# A nanobody against a helical face of Peptidase M23

A glutamine sits in the middle of the site, with leucines and lysines along the helix to one side of it and a pair of glutamates to the other. The target was Peptidase M23 from Flavobacterium, possibly just one domain of it, and the binder was a 121-residue nanobody. All structures and binding outcomes here came from computation, and none was measured at the bench.

Target sequence: MKFTIRLFIIICLLMTSQSFFAQETSVPSEKAIQEAKTAEEHQNKINKEQKKIEKHQREVNNAEKSIKKTQKKIEKQKAANQKTDSQIASSKNSEEEIQKLKIKSTKQKLEIDKLELKLLQQKKELDEIRASF

Starting nanobody: QVQLVETGGGLVQPGGSLRLSCAASGFTFSDDYMGWARQVPGKGLEWVSYISYLGNTYYQDSVKGRFTISRDNAKSTVYLQMNSLKPEDTAVYYCATGVRRSYGGIVPDSWGQGTQVTVSS

Predicted complex (target, then binder):
Amino acid sequence: MKFTIRLFIIICLLMTSQSFFAQETSVPSEKAIQEAKTAEEHQNKINKEQKKIEKHQREVNNAEKSIKKTQKKIEKQKAANQKTDSQIASSKNSEEEIQKLKIKSTKQKLEIDKLELKLLQQKKELDEIRASF
Amino acid sequence: QVQLVETGGGLVQPGGSLRLSCAASGFTFSDDYMGWARQVPGKGLEWVSYISYLGNTYYQDSVKGRFTISRDNAKSTVYLQMNSLKPEDTAVYYCATGVRRSYGGIVPDSWGQGTQVTVSS
């Protein structure tokens, strides 16, 4: 911010100094003015396109991060459910403890299903973001 | 803090009808999608239907023309009218909230406890 303001002031001072020393210089032609305007318009289009690309890349990156986070949650829940199911298979537990573990396993499997639906929707969103580029 | 309570499930014969209700509390009802996902045995969860606060709706192809989603914003309640029920509609139906992303689908956020719908002779 401050650097750009100071650069602008320096450019303005140079322009006034240039006018003072260039009294014999002819006024720029209508063609030269039009070419400079066209070049500025072309640069503005390039800058707009670059910002559009950067926004799209951020959206892709954010969607990919959300997918990775959901995949990690699924992996963690699947590991926990595998441990619960292994405990159900153990002969060391009472019948009452086995029933509690079965309820826990059912709840863990439901949570995995909820995360899988979330993951499916997140992947669909990413596909749509990529297709819109 | 978000609470979703489903009612209206039960046993019905093929061709019959049921009306599911979902009462919501603990969130701002105005900007979220609400709807119904179902858990078909062996197939995981799938969206069935959802509706925005402004009334924009989605229906899974297999239920179009048979199911109607509606909402009562004053009561913070979403309804699913299920007509012409088929055995394939047998599932646990969960009320859920979701947030629409810029480019697509509804990402689920909060869930009810579920209500069983069984379509069998």
């Amino acid at each position: 911010m401050k650097f750009t303001i100071r650069l602008f002031i320096i450019i303005c001072l140079l322009m006034t100094s240039q006018s003072f020393f260039a009294q014999e210089t002819s006024v720029p032609s209508e063609k030269a003015i039009q070419e400079a305007k066209t070049a500025e318009e072309h640069q503005n289009k390039i800058n707009k396109e670059q910002k559009k690309i950067e926004k799209h890349q951020r959206e892709v990156n954010n969607a990919e991060k959300s997918i990775k986070k959901t995949q990690k949650k699924i992996e963690k829940q699947k590991a926990a459910n595998q441990k619960t199911d292994s405990q159900i298979a153990s002969s060391k537990n009472s019948e009452e403890e086995i029933q509690k573990l079965k309820i826990k396993s059912t709840k863990q499997k439901l949570e995995i299903d909820k995360l899988e639906l979330k993951l499916l929707q997140q992947k669909k969103e990413l596909d749509e973001i990529r297709a819109s580029f | 803090q978000v609470q979703l309570v489903e009612t209206g499930g039960g046993l019905v014969q093929p061709g019959g009808s049921l009306r599911l209700s979902c009462a919501a509390s603990g969130f701002t009802f105005s900007d979220d999608y609400m709807g119904w996902a179902r858990q078909v045995p062996g197939k995981g969860l799938e969206w069935v239907s959802y509706i925005s606060y402004l009334g924009n709706t989605y229906y899974q192809d297999s239920v179009k023309g048979r199911f109607t989603i509606s909402r009562d914003n004053a009561k913070s309640t979403v309804y699913l009218q299920m007509n012409s029920l088929k055995p394939e509609d047998t599932a646990v139906y969960y009320c859920a909230t979701g947030v629409r992303r810029s480019y697509g689908g509804i990402v689920p956020d909060s869930w009810g406890q579920g209500t069983q719908v069984t379509v069998s002779s």

Numbering runs sequentially along each chain rather than by an antibody scheme. In the starting model, the nanobody's framework covered one end of the site: Q39 hydrogen-bonded to target D113, while L45, W47, Y94 and W111 lay against a strip running from target L110 to the central glutamine, Q121. CDR3 covered the rest, from target L117 to S132. Each new design was made from the best so far, the working design, and compared with it.

## CDR3 at the acidic end of the site

The binder bearing S102→Y was predicted to stick to the target about as well as the starting nanobody. The serine had made no steady contact, whereas the tyrosine hydrogen-bonded to target E59 and rested on E125, E128 and I129. However, binder W47 came away from target Q121, and binder Y103 from target S132. Gains and losses may have cancelled, and the serine stayed.

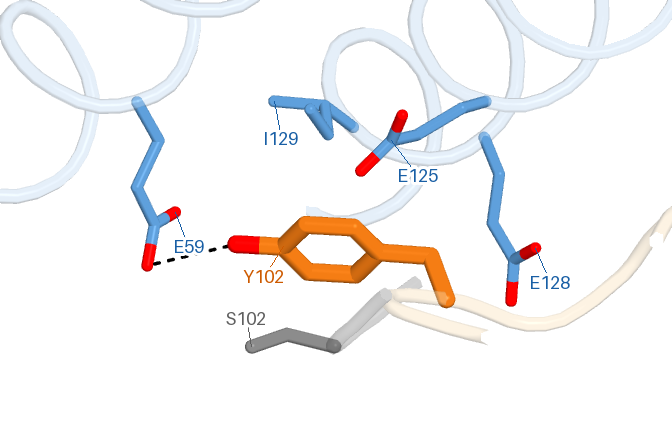
S102→Y with target E59, E125, E128 and I129, showing the old side chain in gray, the new one in orange and target residues in blue. Here and below, any dashes link polar atoms that lie close in one sampled model; the discussion ignores those that don't recur across predictions.

The predicted outcome for D31→S/T57→P/Y103→R was a large gain, and this became the working design. Positions 31 in CDR1 and 57 in CDR2 had no steady contact before or after. At 103, arginine kept the tyrosine's packing on target E128 and I129 and replaced packing on S132 with a hydrogen bond, while binder R101 lost its salt bridge to target E125. A positive charge plausibly suits this acidic stretch, but the gain belongs to the three substitutions together.

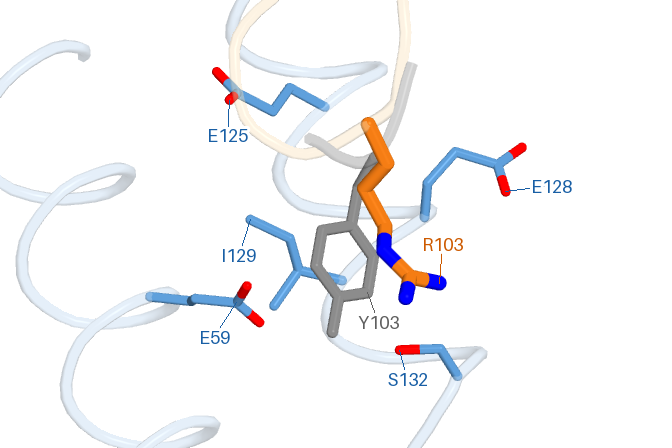
Y103→R with target E59, E125, E128, I129 and S132.

Predicted affinity for the R103→W variant went down, so arginine was kept. The tryptophan lay against target I129 and S132, but gave up the contact with E128 and the hydrogen bond to S132. A flexible, charged side chain apparently served this polar surface better than a large ring.

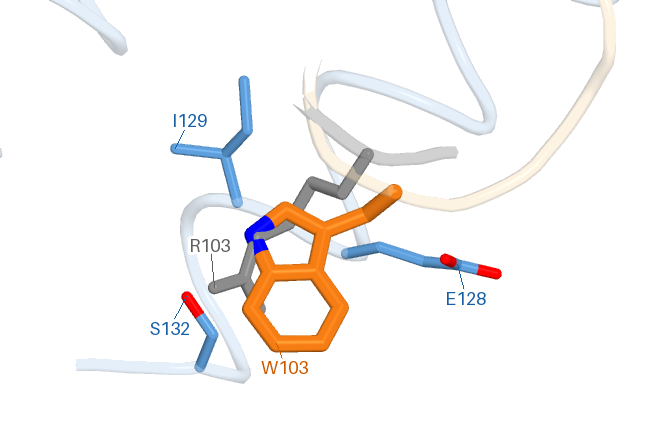
R103→W beside target E128, I129 and S132.

## The CDR3 loop along the helix

With R101→K/G105→S/P108→A, the binder was expected to hold the target far less well than the working design. No reliable binding arrangement emerged, and the substitutions were dropped. Previously, R101 had only grazed target E125, G105 had brushed Q121, K124 and E125, and P108 had rested on L117, K118 and Q121. The damage could not be assigned to any one change.

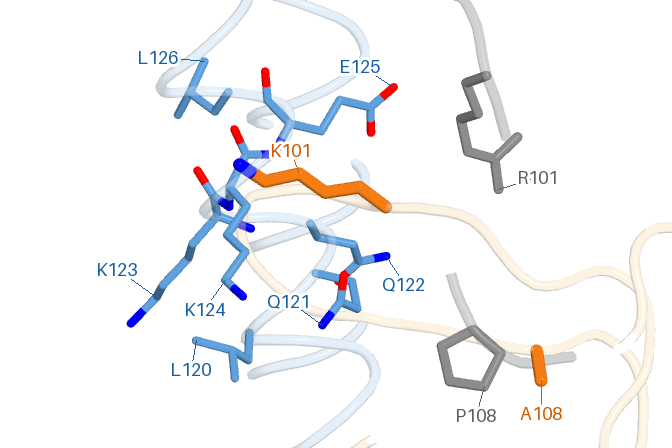
P108→A and R101→K, with the variant laid onto the earlier design's pose, alongside target L120 through L126.

For G104→R, the computed result was a large loss. The glycine had only skimmed target K124, E125 and E128, and the arginine variant could not be placed with confidence. Although the glutamates might seem to invite a positive charge, the loop probably needed glycine's small size or backbone freedom here. Glycine stayed.

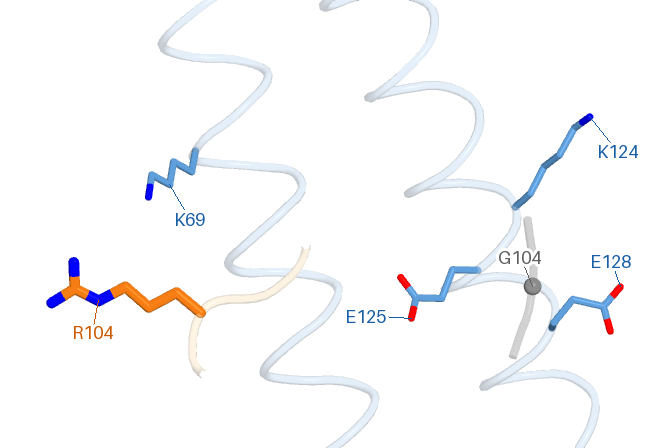
G104→R, with the variant laid onto the earlier design's pose, near target K69, K124, E125 and E128.

Modelled affinity fell for R101→I/G105→A/I106→Y, which was not carried forward. I101 and A105 both settled against target E125, where their predecessors had made only glancing contact, and binder R103 joined them. But I106's backbone hydrogen bond to target Q121 gave way to a faint touch from the tyrosine, binder V107 left Q121, and binder P108 left target L117. Extra packing on the glutamate seemed a poor exchange for the hold on the middle of the site, whichever substitution was responsible.

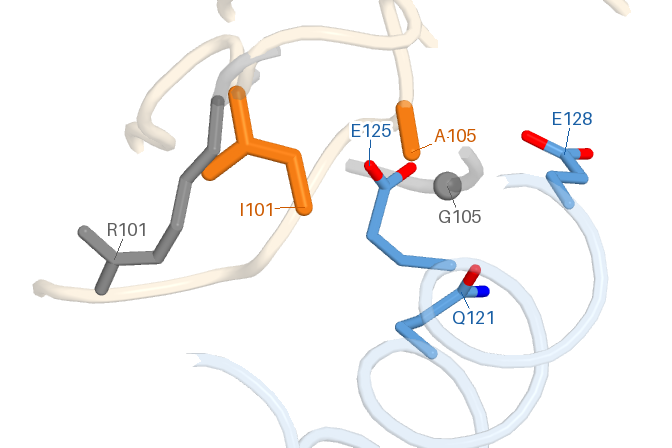
G105→A and R101→I with target Q121, E125 and E128.

The binder bearing P108→L was predicted to stick far more weakly than the working design. Proline had fitted against target L117, K118 and Q121, and with leucine the model found no convincing placement. Being hydrophobic was evidently not enough, perhaps because leucine lacks the ring that restrains the backbone. The substitution was discarded.

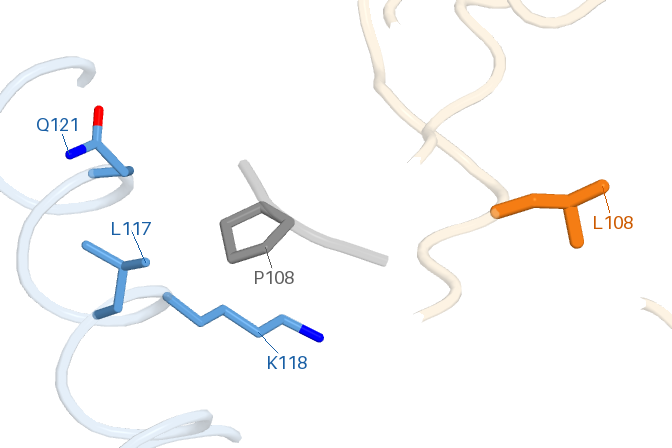
P108→L, with the variant laid onto the earlier design's pose, beside target L117, K118 and Q121.

P108→Y came out as a large predicted loss and was also set aside. The proline's packing on target L117, K118 and Q121 again gave way to an uncertain arrangement. An aromatic ring can lie along a lysine side chain, but this position more likely called for something compact and rigid.

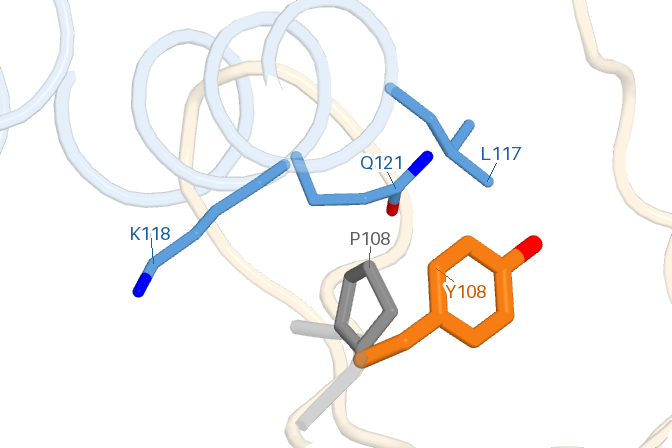
P108→Y, with the variant laid onto the earlier design's pose, beside target L117, K118 and Q121.

Predicted affinity for the R101→P variant went up, making it the working design. The residue itself hardly engaged the target: arginine had grazed E125, and proline grazed E128. The changes lay with its neighbours. Binder R100 formed a salt bridge with target E125, and binder S102 hydrogen-bonded to the backbone of target Q121 and packed against K124, although binder P108 lost touch with target L117. Proline may have set the loop in a shape that presented those neighbours better.

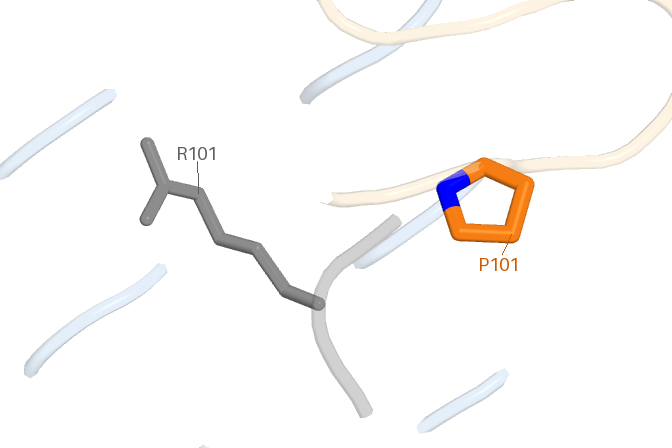
R101→P, with the old binder laid onto the new pose and no target residue close enough to be drawn.

The P108→E binder was computed to bind far less well than this new working design. Proline had still been resting on target K118, and glutamate could in principle have paired with that lysine, but no dependable complex was obtained. As with leucine and tyrosine, losing the proline's shape probably outweighed anything the replacement offered. Proline remained.

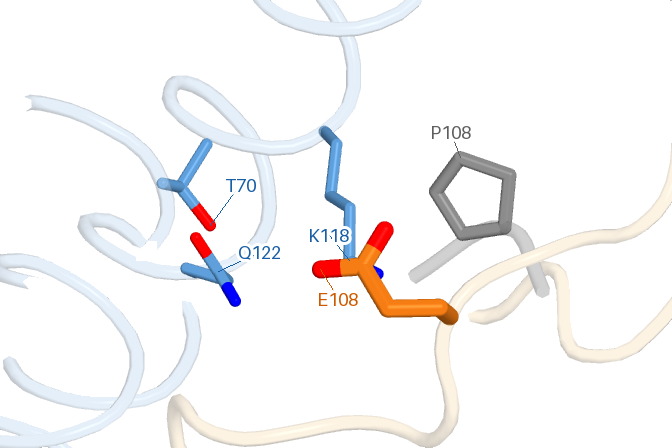
P108→E, with the variant laid onto the earlier design's pose, near target T70, K118 and Q122.

## The glycine pair beside the central glutamine

The predicted outcome for G104→P was a large loss, and it was not kept. Glycine here now only brushed target Q121, yet replacing it left the binder without a well-defined position. Since arginine and proline had both fared badly, the likely requirement was a backbone conformation or close approach that only glycine allowed.

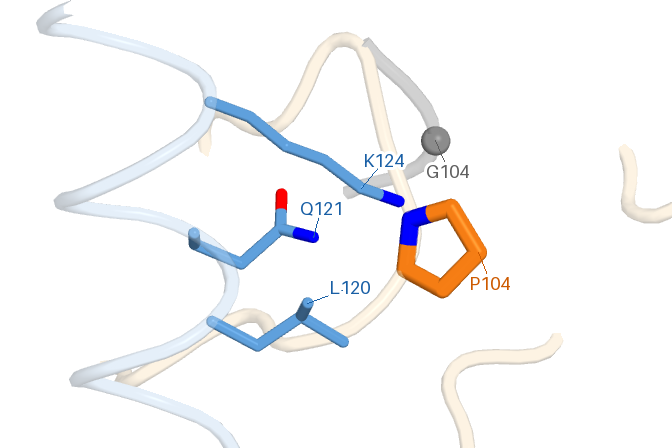
G104→P, with the variant laid onto the earlier design's pose, near target L120, Q121 and K124.

Expected affinity dropped sharply for G105→N, which was dropped too. In the working design, G105 hydrogen-bonded through its backbone to target Q121, whereas the asparagine variant could not be docked reliably. Asparagine tolerates some of the backbone angles that glycine does, so the trouble may have been a lack of room.

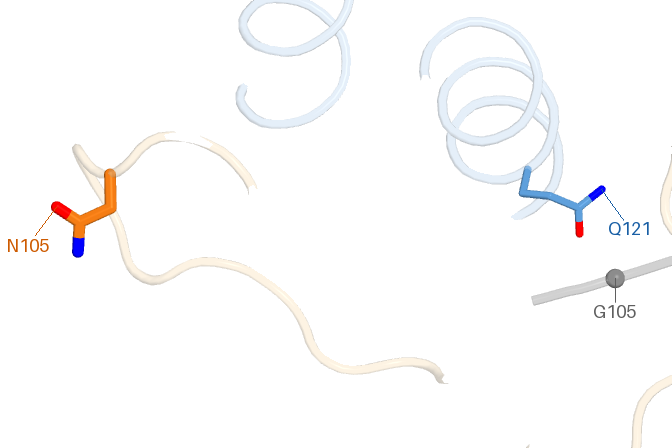
G105→N, with the variant laid onto the earlier design's pose, beside target Q121.

The binder carrying G105→M was predicted to hold on far more weakly than the working design. Its placement was uncertain, leaving no counterpart to the glycine's hydrogen bond with target Q121. A flexible, nonpolar side chain thus fared like a polar one, which pointed to bulk rather than polarity. Glycine was retained.

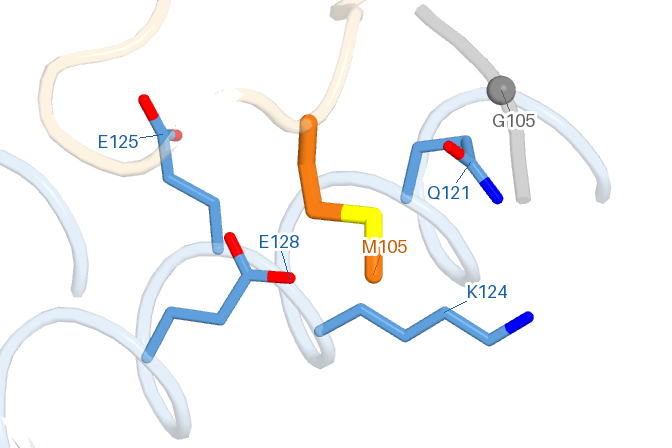
G105→M, with the variant laid onto the earlier design's pose, near target Q121, K124, E125 and E128.

## The flanks of CDR3 and the middle of the helix

For V99→T, the predicted outcome was a gain, and it became the working design. Neither valine nor threonine made steady contact with the target. Elsewhere, the backbone of binder P108 gained a hydrogen bond to target K118, while that of binder I106 lost one to target Q121. Swapping a methyl for a hydroxyl may have adjusted the base of the loop, but the contacts did not clearly explain the improvement.

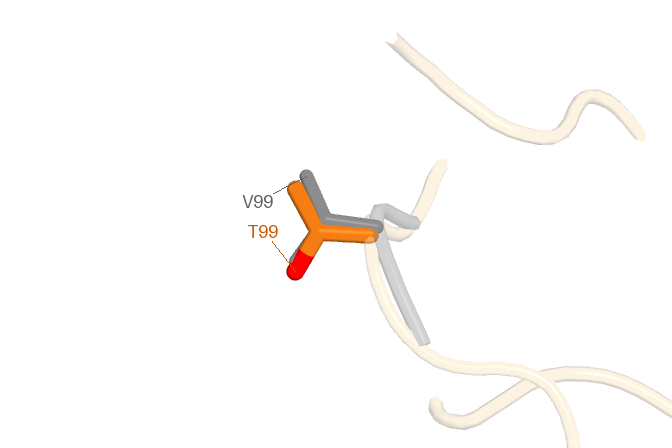
V99→T, with no target residue close enough to be drawn.

Predicted affinity for the S102→K variant went down steeply. The serine had been hydrogen-bonding to both the backbone and side chain of target Q121 and packing on K124 and E125, whereas lysine made no steady contact. Binder P101 moved against target E125, but binder R100 lost its packing and salt bridge there, and binder R103 lost a backbone hydrogen bond to target K124. Tyrosine had been tolerated at 102 when the serine was idle; now that it was tucked against the helix, a long, charged replacement apparently did not fit. Serine stayed.

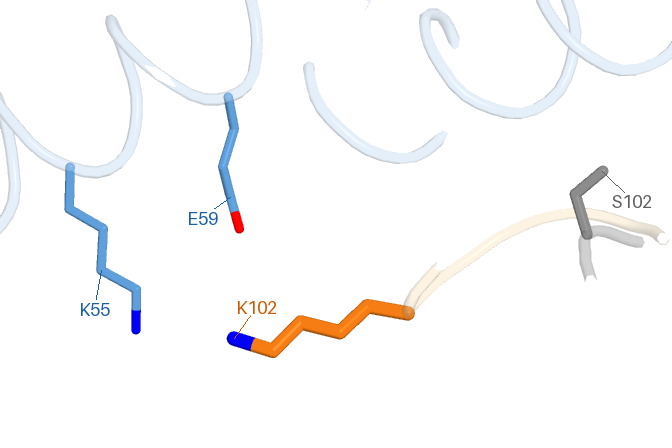
S102→K, with the old binder laid onto the new pose, near target K55 and E59.

With V107→H, the binder was modelled as sticking far less well than the working design. Valine had nestled among target K118, Q121 and Q122, presumably against the hydrocarbon parts of their side chains. The larger, more polar histidine yielded no trustworthy arrangement and was not adopted.

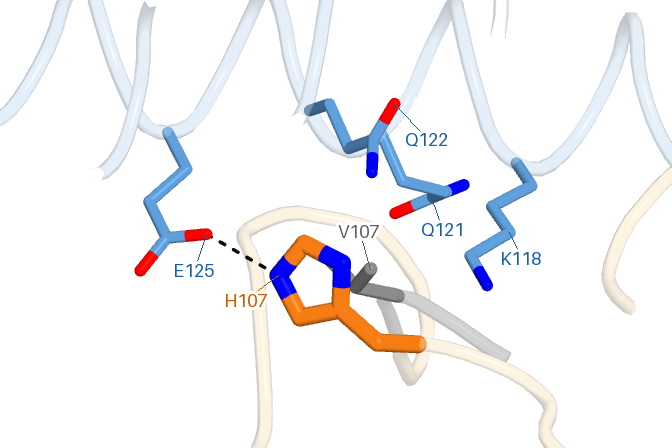
V107→H with target K118, Q121, Q122 and E125.

The computed outcome for V107→N was a large loss, so valine was kept. Asparagine hydrogen-bonded to target K118, and binder D109 gained a salt bridge to the same lysine. However, the valine's packing on K118, Q121 and Q122 disappeared, along with binder R100's hold on target E125 and binder G105's hydrogen bond to target Q121. Together with histidine, this suggested that a compact nonpolar residue suited the spot, despite its polar surroundings.

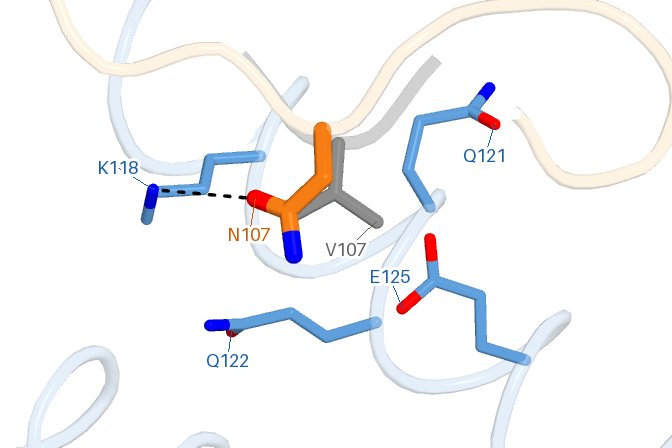
V107→N with target K118, Q121, Q122 and E125.

Predicted affinity for the G105→D variant fell a long way, and the working design stood. In place of the glycine's backbone hydrogen bond to target Q121, there was no credible complex to inspect. Charge repulsion from target E128 may have contributed, but the neutral replacements had done as badly, so crowding remained the simpler explanation.

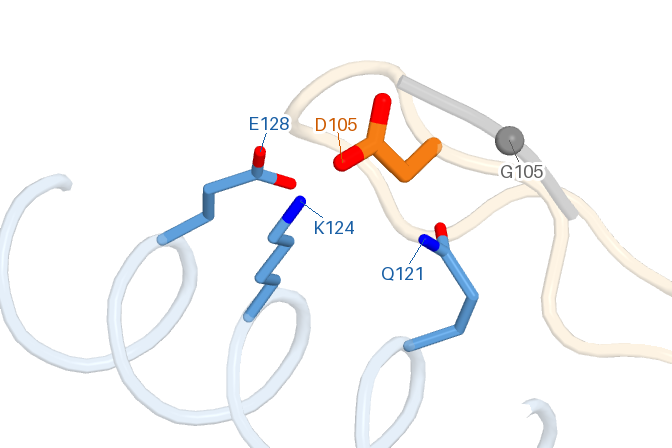
G105→D, with the variant laid onto the earlier design's pose, near target Q121, K124 and E128.

## The whole interface

The best design carried D31→S/T57→P/V99→T/R101→P/Y103→R. It was predicted to bind far better than the starting nanobody, and its interface was modelled with confidence.

Final nanobody: QVQLVETGGGLVQPGGSLRLSCAASGFTFSSDYMGWARQVPGKGLEWVSYISYLGNPYYQDSVKGRFTISRDNAKSTVYLQMNSLKPEDTAVYYCATGTRPSRGGIVPDSWGQGTQVTVSS

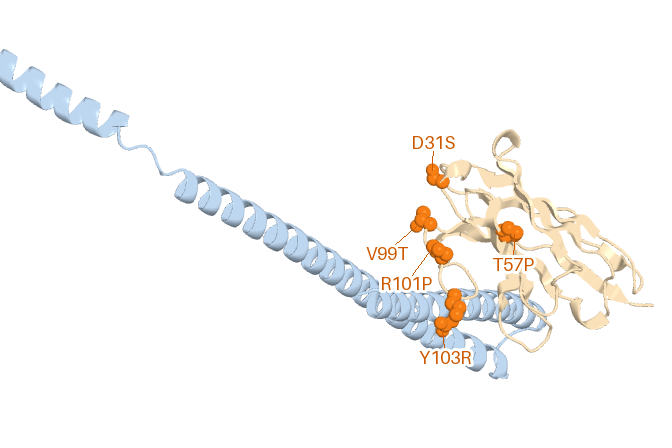
The whole final complex, with the target in pale blue, the binder in pale orange and the side chains that differ from the start as orange spheres.

The predictions favored a binder that laid its framework along one end of the helix and fitted CDR3 closely around target Q121. Framework Q39 hydrogen-bonded to target D113, while the hydrophobic L45, W47, Y94 and W111 covered the strip containing target L110, K114 and L117. These positions were never varied, so the evidence for them was structural only.

In CDR3, the models favored a small hydroxyl side chain at 102 and glycine at 105, both hydrogen-bonding to target Q121, with another glycine at 104. They preferred a compact nonpolar valine at 107 and proline at 108 against target K118. At the acidic end, binder R100 paired with target E125, and arginine did better than tryptophan at 103, where the backbone bonded to target K124 and E128. Proline at 101 and threonine at 99 helped with little or no contact of their own, probably by shaping the loop.

The predictions disfavored replacing either glycine or P108, putting polar residues at 107, and adding charges merely because an opposite charge lay nearby. New contacts did not pay when they came at the cost of the close fit around target Q121.